Client: My target is a STAS domain-containing protein from Paraconexibacter antarcticus. The site mixes greasy helical surface with acidic loops. How can a minibinder cover the hydrocarbon while also satisfying the charges?

The target sequence: MRPGEFRTDLEKFDARTHVLRCFGELDITSMLMCRQAVMQVTAPCLVLDLRELSFLDSSGIAVLLIAQRRHRGGRLATCVSPGGRVARILALAGLEPALGVSPSIAGALAALSPADGTPHPADLDLPPA

The starting binder: MPSLQEQARERNRRMLERATPTTGEELIRVARASGLSEEQIAVLVPILLAGAAHTWRKLAAEQ

A model of the two together, with the target as the first chain:
Amino acid sequence: MRPGEFRTDLEKFDARTHVLRCFGELDITSMLMCRQAVMQVTAPCLVLDLRELSFLDSSGIAVLLIAQRRHRGGRLATCVSPGGRVARILALAGLEPALGVSPSIAGALAALSPADGTPHPADLDLPPA
Amino acid sequence: MPSLQEQARERNRRMLERATPTTGEELIRVARASGLSEEQIAVLVPILLAGAAHTWRKLAAEQ
Repeated sequence: MRPGEFRTDLEKFDARTHVLRCFGELDITSMLMCRQAVMQVTAPCLVLDLRELSFLDSSGIAVLLIAQRRHRGGRLATCVSPGGRVARILALAGLEPALGVSPSIAGALAALSPADGTPHPADLDLPPA
Repeated sequence: MPSLQEQARERNRRMLERATPTTGEELIRVARASGLSEEQIAVLVPILLAGAAHTWRKLAAEQ
């Protein structure tokens, strides 16, 4: 695998919660792929697992915010490696509360609010690549 | 006639130049809709610019 090649993996943890794992670099060249993966989530709750993400910039942050709007009301949690670049970028931008940041999947799952149904509609689009 | 590598690098450079202003506008719009403060939004702009520079260096290294 080339360093920095972006990919995702979607796990249907249970009927109400999906886990979307992101790998590689999330930037202007990969943001649309990531957005497409987010839009395919059908569960009301989502955990974004970013522990294997090696790079994140504001292009990627826009996708994370779209995910947050789709899973608002405490229905999004985000797992990052403590002390890593992604964790530092999210802290610098002040996004830890909005994204429900946790150092582990178990912590992220525990932080989710109960929910049924489907994700909220996304009101915002990203530009094409 | 430029080589295939040179053509690919030039296409990638043009794509980045065209995408960054539009991405900045979309980022600000998404951030406001998500309830971020103007102080938080102001932090996102330099992160976007640094990210574009990183991506450009990555694409150039594929020469």

Consultant: It tries with two helices and a connecting loop. All structures and binding changes here come from computation, not measurement. Each mutant is compared with the reference, the best design so far, and every substitution is in the binder.

Client: What about H54R? The histidine, in helix 2, hydrogen-bonds to target E25 and rests against F55.

Consultant: That is predicted to impair binding severely. The model finds no reliable placement for the binder. Arginine should suit an acidic partner, so the contacts don't explain this.

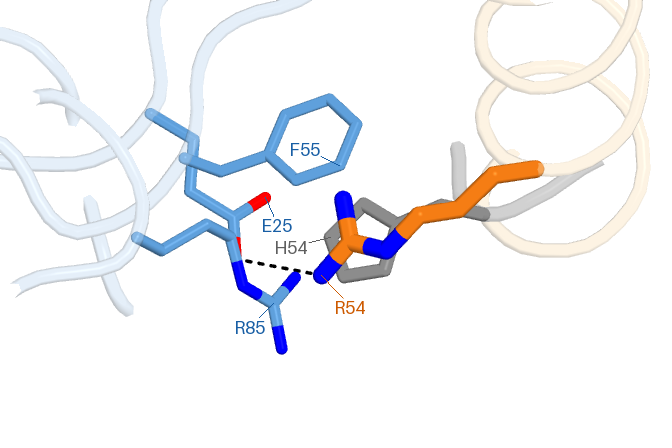
H54R near target E25, F55 and R85, with the old side chain gray, the new one orange and target residues blue. In every panel, a dashed line is a polar contact in that particular model; a bond that most other predictions lack is treated as absent in the text.

Client: And A19V+E26M, in helix 1? A19 touches target I28, while E26 has no consistent partner.

Consultant: Predicted binding is essentially unchanged, so the start remains the reference. V19 keeps I28, and M26 reaches target M31, A62, L126 and P127, while binder R29 loses target L124. More contact need not mean a better design.

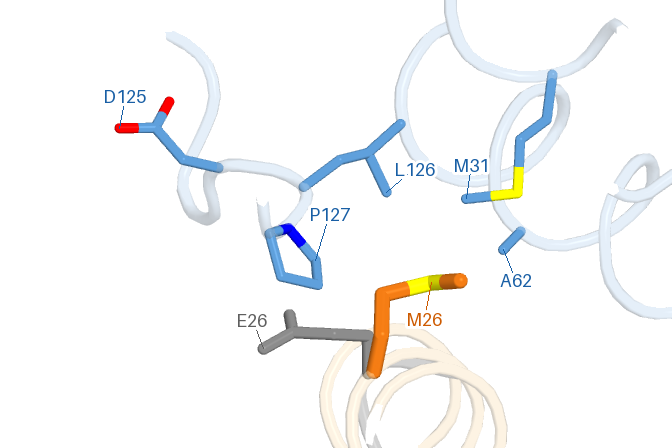
E26M with target M31, A62, L126 and P127.

Client: S34A? This helix 1 serine only grazes target L65, Q68 and R69.

Consultant: It is expected to hurt, and the binder's position becomes uncertain. Perhaps the hydroxyl stabilizes the end of the helix, something such faint target contacts wouldn't reveal.

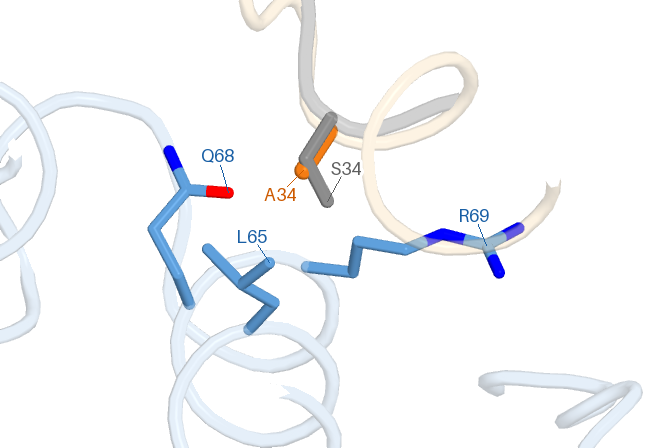
S34A beside target L65, Q68 and R69.

Client: R29N, where the helix 1 arginine lies against target L124?

Consultant: The mutant is less likely to bind, by the model, and has no dependable pose. Asparagine is shorter, favors helices less and removes a positive charge near target D123 and D125; any of these could matter.

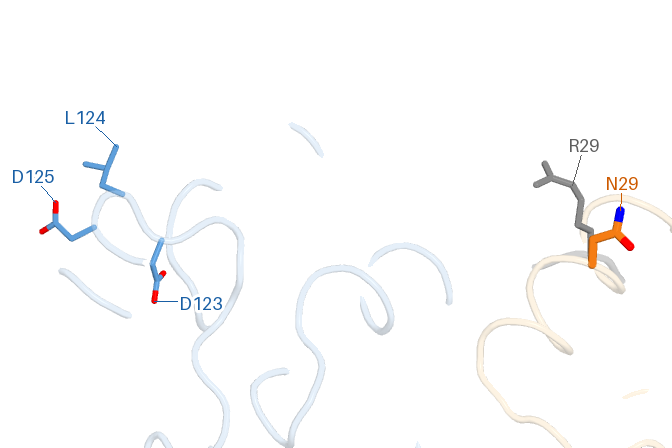
R29N near target D123, L124 and D125.

Client: How does V30I+L44Y fare? V30 in helix 1 meets target L65, I66 and L124. L44 in helix 2 touches target I61 and forms a backbone hydrogen bond with S58.

Consultant: The pair is predicted to diminish binding sharply, leaving no convincing complex. Both residues grow, so crowding is plausible, though I can't blame either alone.

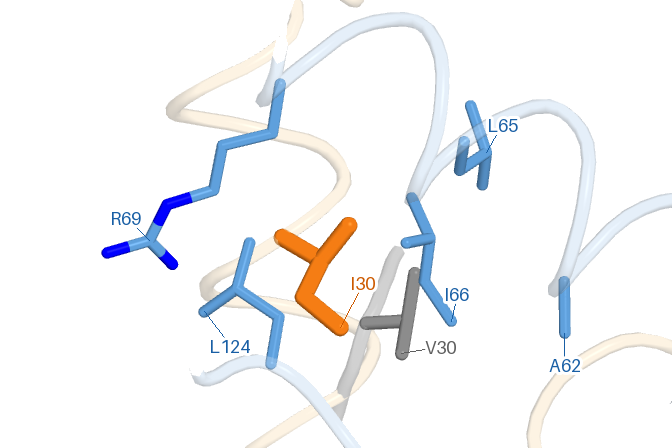
V30I among target A62, L65, I66 and L124.

Client: L36H+L48F? Loop residue L36 sits on target L65 and L95. L48, in helix 2, contacts target S58, including through a backbone hydrogen bond.

Consultant: Together they are expected to hurt badly, with no trustworthy pose. Histidine brings polarity to a greasy patch, and phenylalanine may be too bulky beside S58.

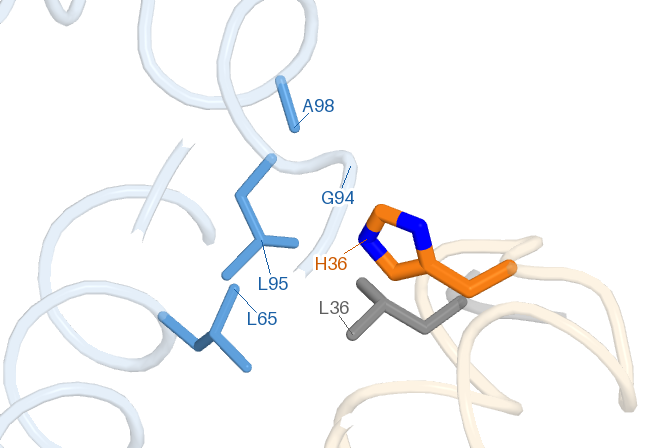
L36H near target L65, G94 and L95.

Client: Take L36V+H54Y, altering the leucine on target L65 and L95 and the histidine on target E25 and F55.

Consultant: This mutant is far less likely to bind, by the model, which cannot place it with confidence. Valine may fall short of the two leucines, or tyrosine may pair poorly with E25.

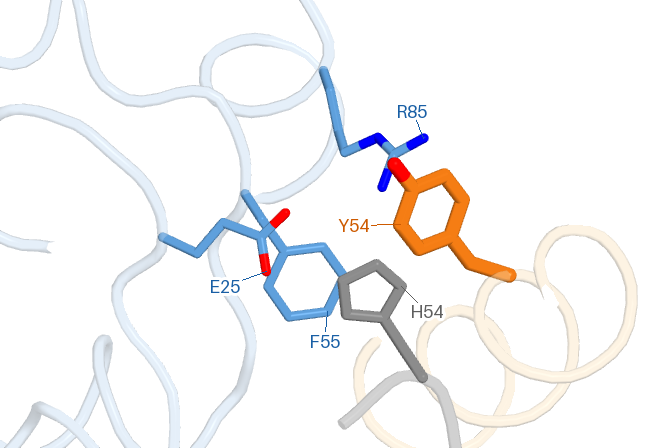
H54Y laid onto the reference pose, with target E25, F55 and R85.

Client: P21R? That helix 1 proline makes no regular contact with the target.

Consultant: It is predicted to boost binding greatly, and this mutant becomes the reference. R21 has no regular partner either, and the binder even sheds contacts: T23 with target I28, and R29 and A33 with target L124. Proline lacks the backbone NH that helices use for hydrogen bonding, so replacing it may steady the helix. Added positive charge might also suit the acidic site.

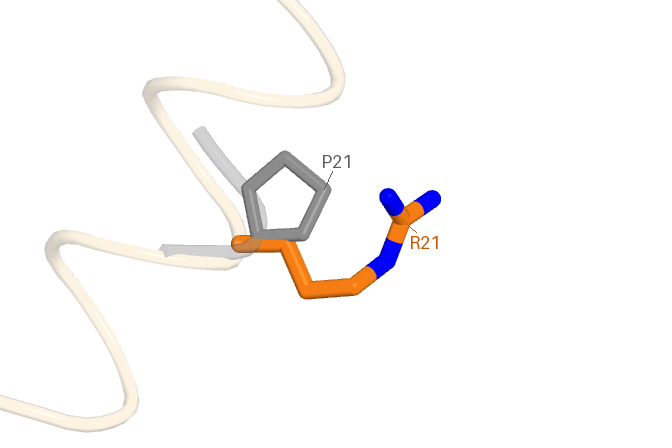
P21R, with no target residue close enough to be drawn.

Client: On that background, A33L+I47V? A33 in helix 1 touches target R69 and hydrogen-bonds to it through the backbone. I47 in helix 2 covers target D57, S58, I89 and L92.

Consultant: These are predicted to impair binding heavily. L33 keeps R69 and adds target L124, while V47 loses I89 and L92. That lost hydrophobic cover may be the cost, but the two substitutions aren't separated.

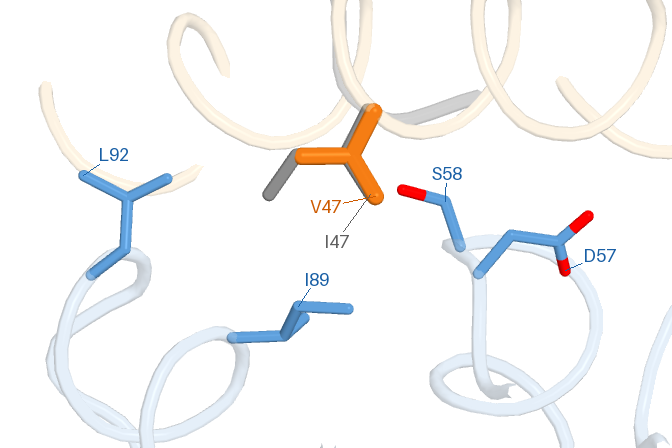
I47V with target D57, S58, I89 and L92.

Client: L27K, at the helix 1 leucine that rests on target S58 and A62?

Consultant: Lysine is expected to hurt a great deal, and no clear binding arrangement emerges. It probably buries a charge against small, neutral residues that cannot compensate for the water it gives up.

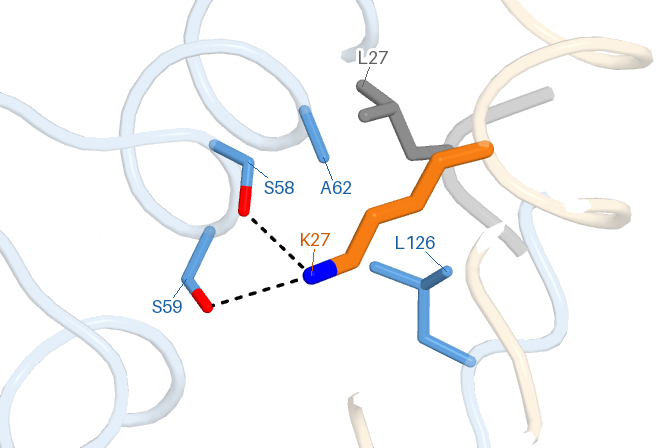
L27K beside target S58, S59 and A62.

Client: What does L36Y do alone, replacing the loop's contact with target L65 and L95?

Consultant: Binding is predicted to diminish steeply, again without a settled pose. With the earlier histidine and valine mutants, this suggests the patch favors leucine's size and shape, although only tyrosine is tried by itself.

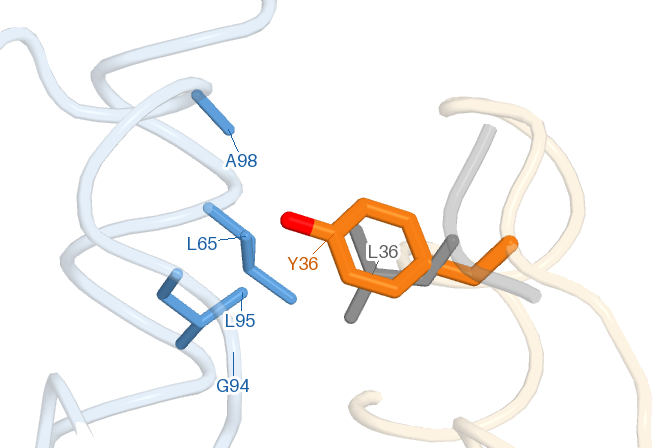
L36Y near target L65, G94 and L95.

Client: A31Y+L36I? A31, in helix 1, just brushes target L65, and L36 spans target L65 and L95.

Consultant: The mutant is much less likely to bind, by the model. Y31 hydrogen-bonds to the backbone of target S58 and touches A62, but I36 loses L95. Binder T23 also leaves target M31 and S59, and binder L27 trades target S58 for S59. The large ring may displace helix 1, or isoleucine's branching may spoil the loop's fit.

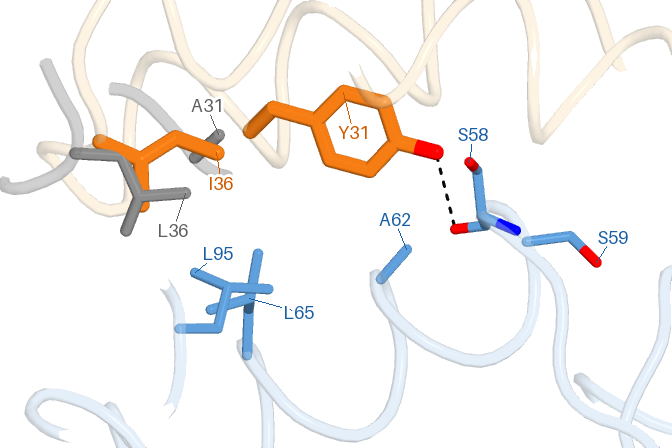
A31Y and L36I with target S58, A62, L65 and L95.

Client: E26K+L27F? In this reference, E26 touches target L126, and L27 lies on target S58 and A62.

Consultant: The combination is expected to hurt considerably. Both keep their partners, and K26 adds target P127. Elsewhere some contacts form and others go, including binder A33's packing on target R69 and binder I47's on target S58. Phenylalanine may wedge the surfaces into a poorer fit, though lysine could contribute.

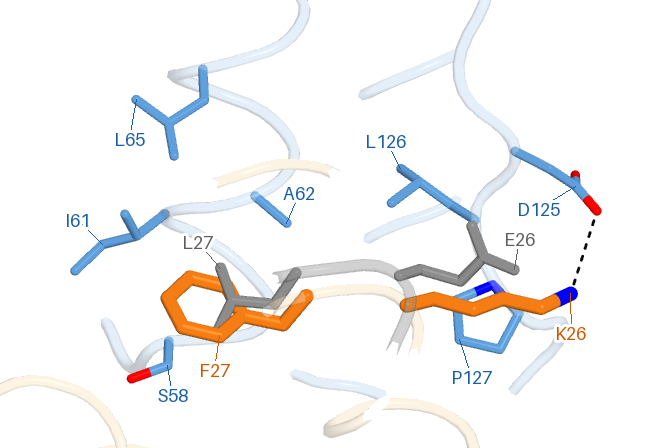
L27F and E26K with target S58, A62, L126 and P127.

Client: V43A+H54E? V43 in helix 2 contacts target L92 and A93, while H54 pairs with target E25 and touches F55.

Consultant: The pair is predicted to impair binding drastically, and the pose becomes unreliable. Alanine offers less hydrophobic surface, and glutamate would face another negative charge at E25. Either could be responsible.

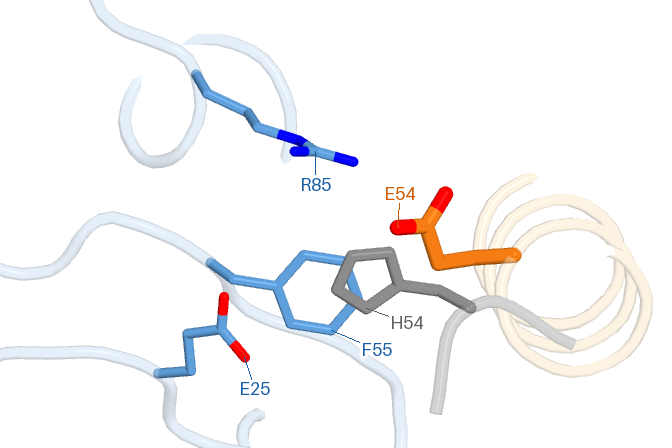
H54E near target E25, F55 and R85.

Client: E26L+H54R? That changes the glutamate on target L126 and the histidine on target E25 and F55.

Consultant: It is predicted to improve binding, giving a new reference. R54 forms a salt bridge with E25 and keeps F55, while L26 only skims target M31, R35, I66 and L124. Binder I47 loses target L92, and binder T55 loses its hydrogen bond to target D27. The salt bridge and one fewer acid near the target's acidic tail are plausible reasons. Yet H54R alone fares very poorly in the starting design, so its effect seems to depend on P21R, E26L or both.

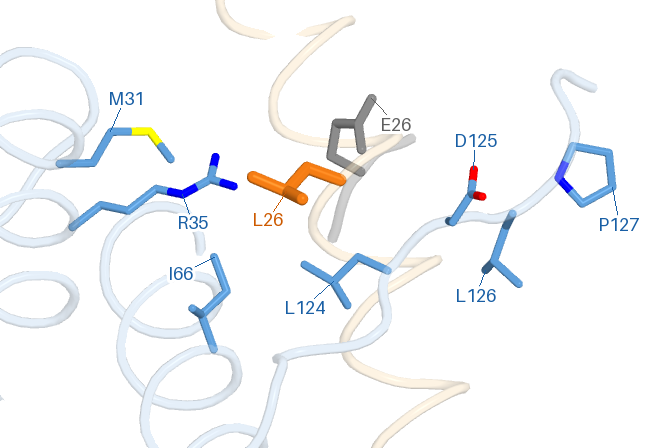
E26L with target M31, R35, I66 and L124.

Client: L44K+E62R, in helix 2? L44 touches target I61 and A93, with a backbone hydrogen bond to S58. Binder E62 has no lasting target contact.

Consultant: This is expected to hurt severely, with no credible placement. Lysine entering a hydrophobic patch is the likelier cause, although E62R isn't tried alone.

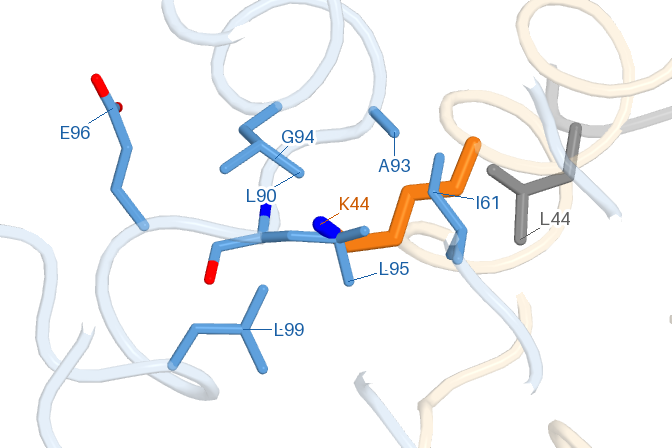
L44K laid onto the reference pose, near target I61, A93 and L95.

Client: T22S+V43I? T22 in helix 1 has no stable partner, and V43 sits on target L92 and A93.

Consultant: The pair is expected neither to help nor to hurt, so the reference stays. S22 remains unengaged and I43 keeps both partners, suggesting room for an extra methyl group but little reward.

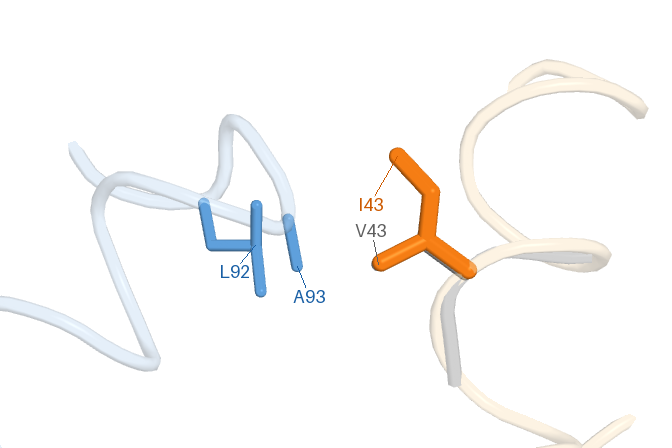
V43I against target L92 and A93.

Client: Which design comes out best?

Consultant: P21R+E26L+H54R, which is far more likely to bind than the start, by the model, and has a confidently predicted interface.

Its sequence: MPSLQEQARERNRRMLERATRTTGELLIRVARASGLSEEQIAVLVPILLAGAARTWRKLAAEQ

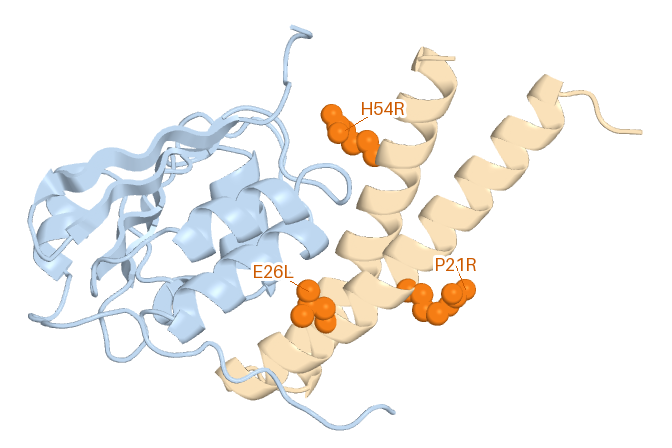
The final complex, with the target pale blue, the binder pale orange and side chains differing from the start as orange spheres.

Client: So what does this target want?

Consultant: The predictions favor aliphatic side chains of well-matched size at the center. Binder L27 and V30 cover the target helix around A62, L36 spans target L65 and L95, and L44, I47 and L48 gather around target S58 and I61. Binder position 43 accepts valine or isoleucine against target L92 and A93.

Around the edge, they favor binder R54 and K58 facing target E25, with K58 also reaching D27, though R54 is favored only alongside the other two substitutions. Binder A33 and Q40 supply hydrogen bonds, to target R69 and the backbone of A93 and G94. Binder R29 and S34 are worth keeping despite their sparse contacts, and arginine is preferred over proline at 21.

They disfavor lysine at 27 and tyrosine at 36. On the weaker evidence of paired substitutions, they also discourage other rings or charges in the hydrophobic center, trimming binder residues 36, 43 or 47, and placing an acid opposite target E25.